Fitting a minibinder to a DUF192 protein

A tryptophan sits in a loop just past the end of a strand in this DUF192 domain-containing protein from Hyphomicrobiales. That ring, the strand and the nearby loops form the site for a 94-residue minibinder.

Target sequence: MTTQMLARFALAFALLVCGLSPGRAAALEKLTFETATGPHTFMVEVAVTPEEREVGLMYRRSMPADHGMLFDFGKSDEIAMWMQNTYLSLDMVFVTADGRVRRVERATQPLSTRVIPSEGPVRYVVELVAGAAERIGLKPGDRVVHPRIAQTDL

Starting binder: DDDDEDDFSEEELEELLKKFKVRFFSDPKEFEVRDQDGNEFDVEISGNYLRYKRLYDEDDEYDDDDDDDDYVPNDDFYRLLEYILIYYRELQNQ

A model of the two together, with the target as the first chain:
């Protein structure tokens, strides 16, 4: 009996594990900034669902200097971020739908409720540990490379 | 002078509310804001961010004569959003 019952039990177990997973394992993906100082790669978590984006990096006490989070809002909109419940100082990188840096806000103040607007339509935000953008020389117009970000082959 | 606790000034809020009309939907995380020039925005609060969009015809039909309808939100608009966020945070802490 290859066991139709075992297949059903495995499916139920898989659904149970998914529903009981302790804070979903953070799948890290490569994201590269192409800057005047060359390519710089970070390992990012990706926030795609409304629930993932709402939490973002809230409550995090530490994060490796080469890690970050890519927010995908699904469409191009005016976005404003704030640091509610966010203990880490961050560099916020606002990215257009075609993968260009629109704005970089550096060293955000932990727990501030000041609004940090994208200053134009964006589809993505990349949050990094504060200081990362300066370290790599990131500037508006720089290209952001990730499988989720549509690119024009230039 | 740098207490960075997002200062709540009832006087400033009252002045801002003279410049804007705010209407909440049944979901209190979603509301509309109208400025004195008649621009309307749909705003959605989502934890560590908010999203807003100017409400106008969803058609991307060009209004040639109206290519100058590029409203740019001013500091008062963003300050109003900050007050709404602060008020919402304080309600959650009650």
């Amino acid at each position: 009996m290859t066991t139709q019952m075992l297949a059903r039990f495995a499916l139920a177990f898989a659904l149970l594990v998914c529903g009981l997973s302790p804070g979903r394992a953070a799948a890290l993906e490569k994201l590269t900034f192409e800057t005047a100082t060359g390519p710089h790669t970070f390992m990012v978590e990706v926030a795609v669902t409304p629930e993932e984006r709402e939490v973002g990096l809230m409550y995090r006490r530490s994060m490796p200097a080469d890690h970050g989070m890519l927010f995908d809002f699904g469409k191009s909109d005016e976005i404003a971020m704030w640091m509610q419940n966010t203990y880490l100082s961050l560099d916020m990188v606002f990215v257009t739908a075609d993968g260009r840096v629109r704005r970089v806000e550096r060293a955000t103040q932990p727990l501030s409720t000041r609004v940090i607007p994208s200053e134009g339509p964006v589809r993505y935000v990349v949050e990094l540990v504060a200081g990362a953008a300066e370290r790599i020389g990131l500037k508006p117009g720089d290209r952001v490379v990730h499988p989720r970000i549509a690119q024009t082959d230039l | 002078d740098d207490d960075d606790e997002d200062d709540f000034s009832e006087e400033e809020l009252e002045e801002l509310l003279k410049k804007f009309k705010v209407r909440f939907f049944s979901d209190p995380k979603e509301f509309e804001v109208r400025d004195q020039d008649g621009n309307e925005f749909d705003v959605e609060i989502s934890g560590n961010y908010l999203r807003y969009k100017r409400l106008y015809d969803e058609d991307d039909e060009y209004d040639d004569d109206d290519d100058d309808d590029d409203y740019v939100p001013n500091d008062d608009f963003y300050r109003l959003l900050e007050y709404i966020l602060i008020y919402y945070r304080e309600l959650q802490n009650q």

Nothing here is measured: the structures are computed, and each swap's effect is inferred from how a model rates the predicted interface.

At the start, the binder's fourth strand lies along the target's strand, with binder L50 and Y52 making backbone hydrogen bonds to target A80 and E78. The binder's second helix covers the tryptophan, target W82, and the target loop from T113 to P117. Each candidate is built on the best design so far, the template, and compared with it. Swaps always name binder residues.

Candidate 1. P73Y gives a predicted gain in affinity. The loop proline had no steady target contact, and the tyrosine only grazes target E78. Elsewhere, binder E82 gains a salt bridge to target R114, and Y52 replaces L50 in packing on target A80, while hydrogen bonds to target E54 and E78 drop out. The benefit may be partly indirect. Y73 joins the template.

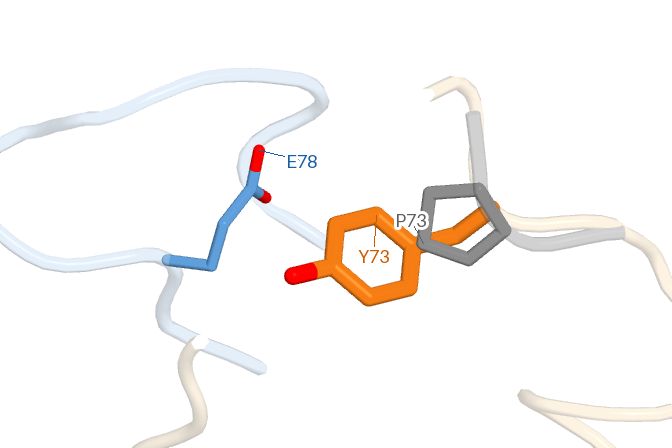
P73Y beside target E78, with the old side chain in gray, the new one in orange and the target in blue. These views use one predicted model apiece and draw its polar contacts as dashes; the discussion ignores those that don't recur across predictions.

Candidate 2. With Y52F, predicted recognition of the target matches the template's. Phenylalanine keeps the backbone bond to target E78 and the packing on E78 and I79, losing only the contact with A80. The hydroxyl seems dispensable, but the template stays as it is.

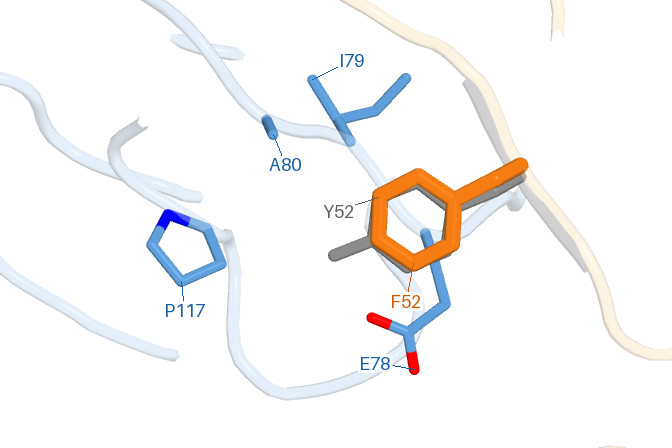
Y52F with target E78, I79, A80 and P117.

Candidate 3. For F24L, computed affinity is similar to the template's. Neither residue, in the binder's first strand, makes steady contact with the target. Binder E82 loses its salt bridge and R89 its packing on target Q84, at no apparent cost.

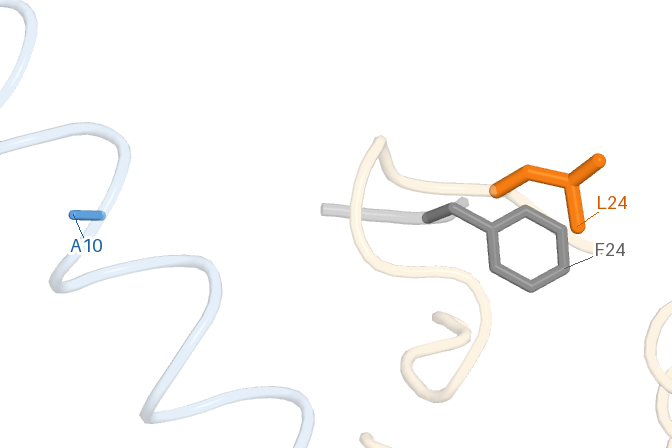
F24L with target A10.

Candidate 4. With L50R, predicted binding deteriorates sharply. Leucine held a backbone bond to target A80, but with arginine the model cannot place the binder reliably, so there are no new contacts to read. A long, charged side chain is plausibly a poor neighbor for that small, nonpolar alanine.

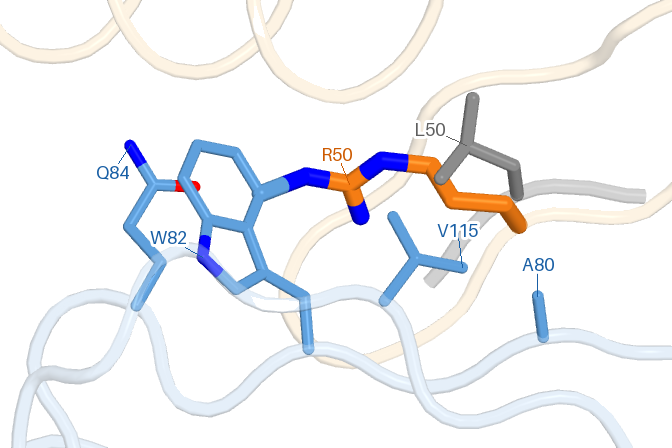
L50R with target A80, W82, Q84 and V115.

Candidate 5. Per the model, L50N with R89D greatly lowers affinity. Asparagine keeps the backbone bond to target A80, and the aspartate, on the helix, adds a hydrogen bond to the packing on target Q84. However, the binder shifts, and its N48 loses a hydrogen bond to the backbone of target E54. Either swap could be responsible.

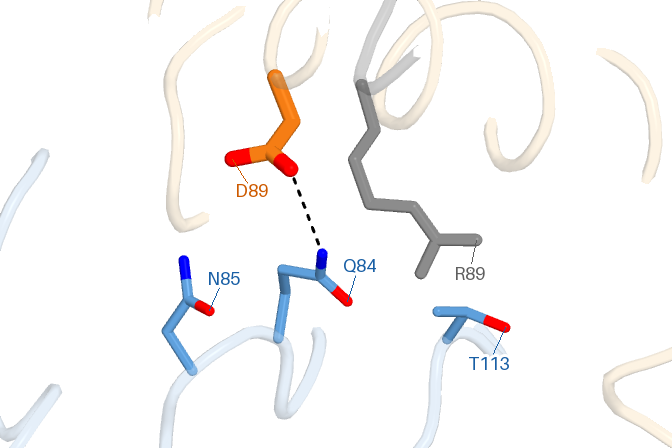
R89D with target Q84, N85 and T113.

Candidate 6. L50W with E82D brings a large predicted loss. Binder E82 had packed on target R114 and V115, with a salt bridge to the first and a hydrogen bond to the backbone of the second. Now no trustworthy pose emerges. A bulkier strand residue or a shorter acid could each be the cause.

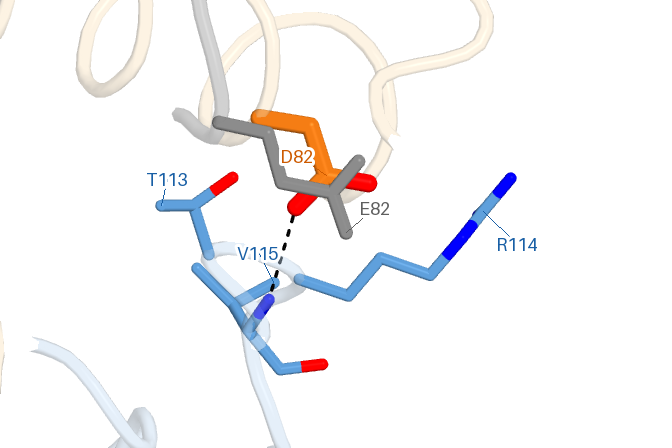
E82D with target T113, R114 and V115.

Candidate 7. With L50M, modelled recognition equals the template's. The backbone bond to target A80 persists, and binder D6 picks up contact with target T113. Methionine, flexible and nonpolar, appears to stand in for leucine without adding anything, so leucine stays.

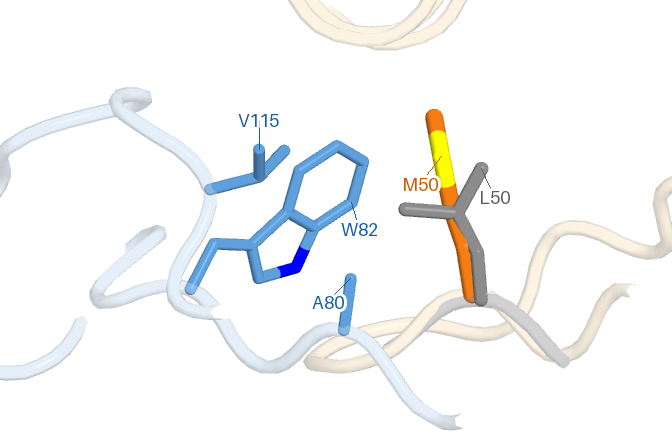
L50M with target A80, W82 and V115.

Candidate 8. For Y73V, predicted affinity is lower than the template's. Valine loses the tyrosine's light touch on target E78, though binder Y71 now packs there. Several contacts revert to their starting state, with L50 again taking over from Y52 on target A80. Like proline, valine may simply lack the reach of the ring.

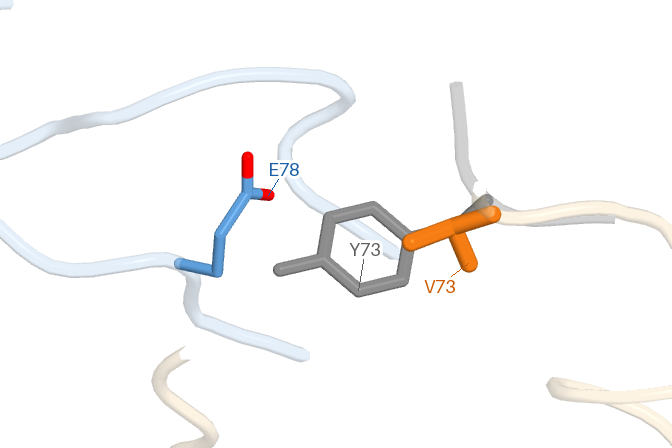
Y73V with target E78.

Candidate 9. With L85F, binding is expected to persist unchanged. Leucine packed on target W82 from the helix, and phenylalanine reaches both W82 and V115. Binder I86 gains packing on target T113, but Y78 loses its contact with V115, so the larger ring may just redistribute the packing.

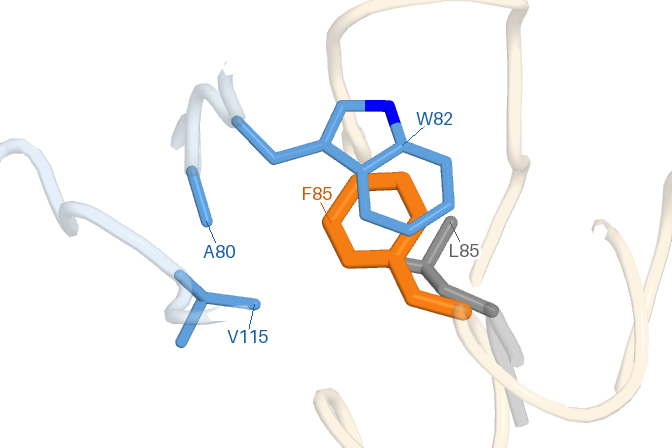
L85F with target A80, W82 and V115.

Candidate 10. The model suggests that L50W alone lowers affinity steeply. Tryptophan keeps the backbone bond and adds packing on target A80 and V115, but the binder moves. The ring probably needs more room than this spot offers, and it is enough to cause a large drop without E82D.

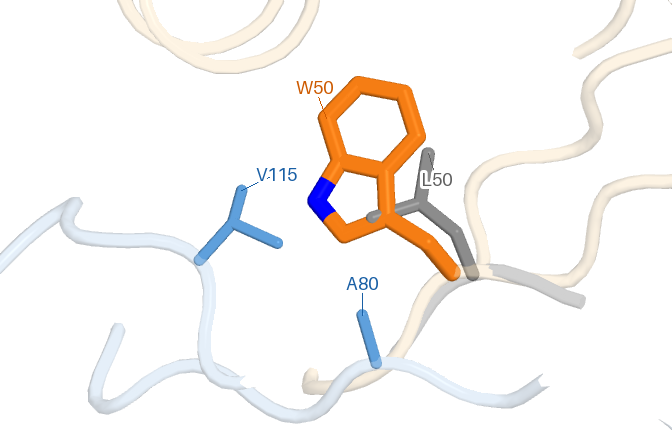
L50W with target A80 and V115.

Candidate 11. L50V yields a predicted gain. Valine retains the backbone bond to target A80 and also packs against that residue, which leucine does not do in the template. Compact, branched side chains favor strands, and this one likely fits the space more snugly. V50 is carried forward.

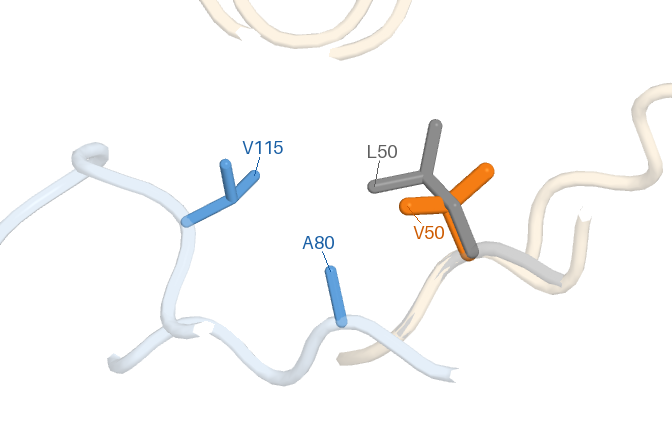
L50V with target A80 and V115.

Candidate 12. With Y78V and L85R, predicted recognition is far poorer than the template's. Valine gives up the tyrosine's packing on target V115 and P117. Arginine still lies on target W82 and adds a hydrogen bond to the backbone of T113, but the pose changes and binder E82 loses contacts with the same target loop. The lost ring, the added charge or both may be at fault.

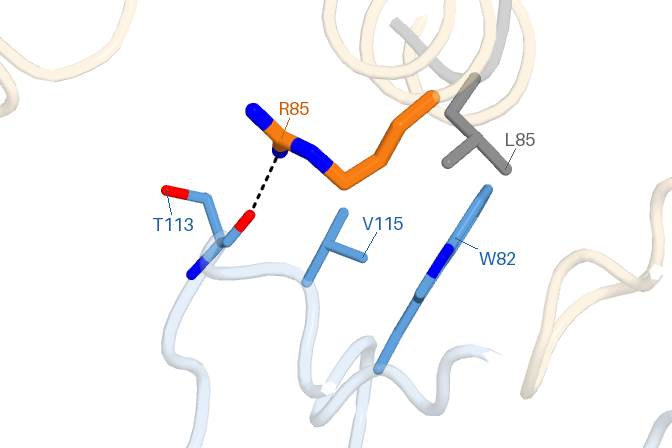
L85R with target W82, T113 and V115.

Candidate 13. For L85M with I86L, computed affinity is higher. Methionine maintains the packing on target W82, while leucine settles against W82 and T113, which isoleucine only brushed. Fuller nonpolar cover of the tryptophan is a plausible reason, though neither swap is tested alone. Both enter the template.

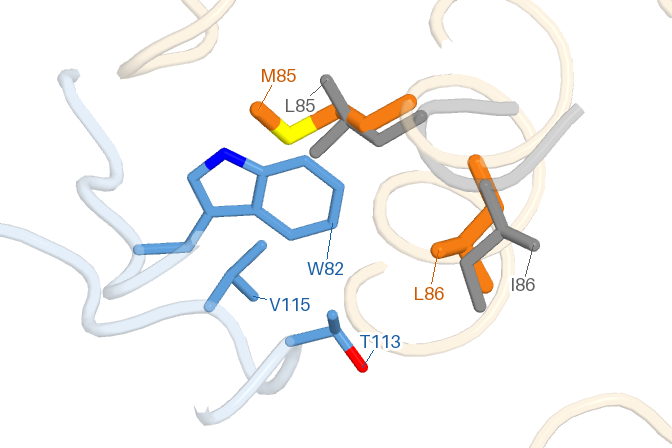
I86L and L85M with target W82, T113 and V115.

Candidate 14. With R51M, predicted binding holds steady. This strand arginine formed a salt bridge with target D77 and a hydrogen bond to the backbone of F73, but sat near the positive target residues R53 and K75. Methionine packs on target F73, K75, D77 and I79. Lost attraction and relieved repulsion may roughly cancel, and R51 stays.

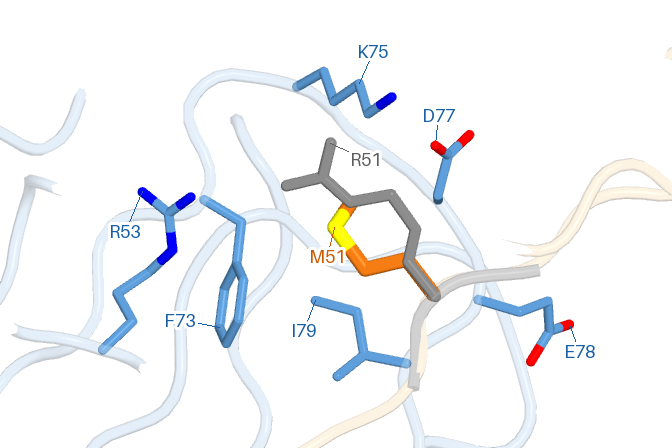
R51M with target R53, F73, K75, D77, E78 and I79.

Candidate 15. Per the model, S26I with S46G probably lowers affinity. Loop position 26 has no steady target contact before or after, and position 46, in the third strand, skims target E54 either way. The contacts do not explain the drop, though glycine could loosen the strand.

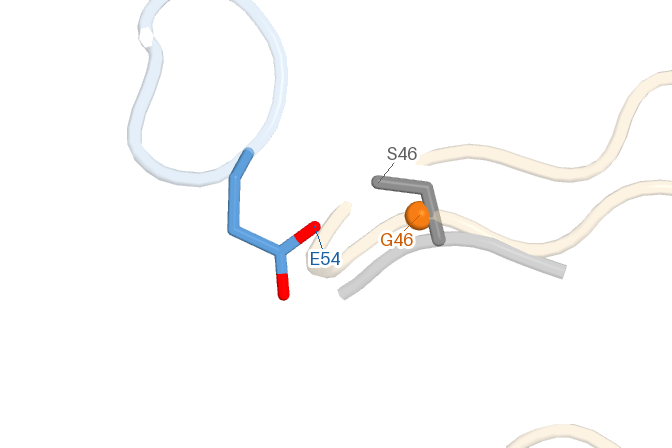
S46G with target E54.

Candidate 16. K53R comes out at predicted parity. Arginine, on the binder's fourth strand, adds a salt bridge to target D77 but remains close to the positive target K75, as lysine was. The new ion pair is not enough to change the template.

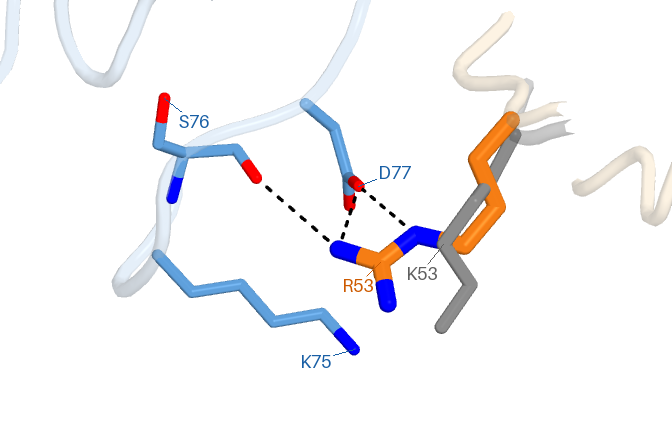
K53R with target K75, S76 and D77.

Candidate 17. With E82V, modelled recognition is poorer than the template's. Valine still packs on target V115 but loses the hydrogen bond to its backbone and the packing on R114. New hydrogen bonds from binder G47 and Q92 to target Q84 and E54 do not compensate. Glutamate's length and polar tip probably suit this loop.

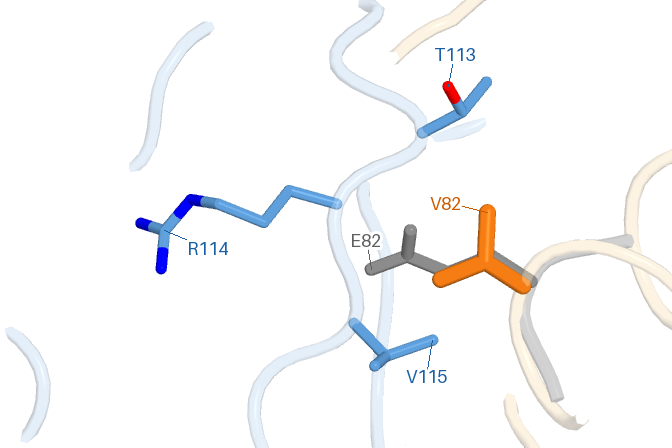
E82V with target T113, R114 and V115.

Candidate 18. For R89Q, expected affinity is similar to the template's. Glutamine both packs on and hydrogen bonds to target Q84, just as arginine does, so the positive charge seems unnecessary. The template keeps R89.

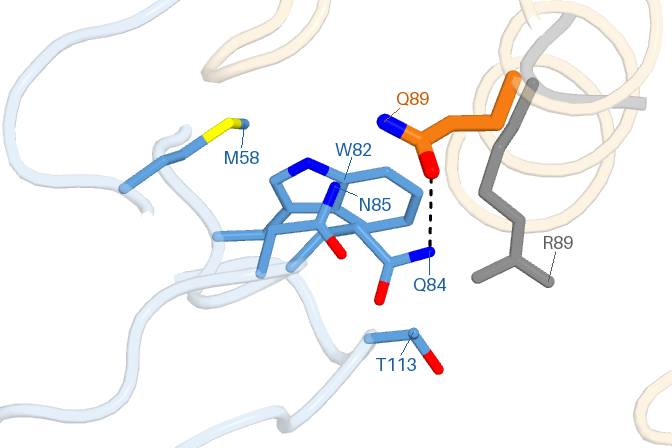
R89Q with target M58, W82, Q84, N85 and T113.

The best design is candidate 13, carrying P73Y, L50V, L85M and I86L. It is predicted to bind far better than the starting binder, and its interface is modelled with confidence.

Final binder: DDDDEDDFSEEELEELLKKFKVRFFSDPKEFEVRDQDGNEFDVEISGNYVRYKRLYDEDDEYDDDDDDDDYVYNDDFYRLLEYIMLYYRELQNQ

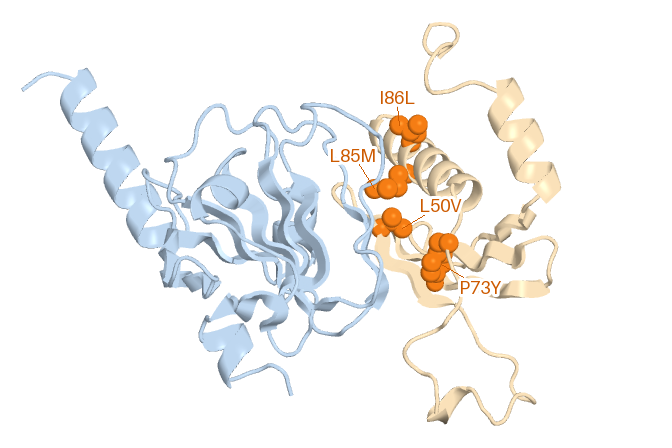
The final complex, with the target in pale blue, the binder in pale orange and the changed side chains as orange spheres.

The predictions favor a binder that pairs a strand with target E78 to A80 and lays a helix over target W82. Binder G47 and N48 hold the backbone of that tryptophan, and Y49 packs among target R53, F73 and M81, though none of these was varied. Binder position 50 does best with compact, nonpolar valine and tolerates leucine or methionine. Position 52 accepts tyrosine or phenylalanine, 51 accepts arginine or methionine, and loop position 73 prefers tyrosine near target E78.

On the binder's helix, the favored arrangement is M85 and L86 together on the tryptophan, E82 reaching target R114 and V115, and arginine or glutamine at 89 against target Q84. Avoid arginine or tryptophan at binder position 50, and valine at 73 or 82. Be wary of the pairs L50N with R89D, Y78V with L85R, and S26I with S46G, whose predicted losses cannot be pinned on either member. An added contact is worth little here if the binder shifts to make it.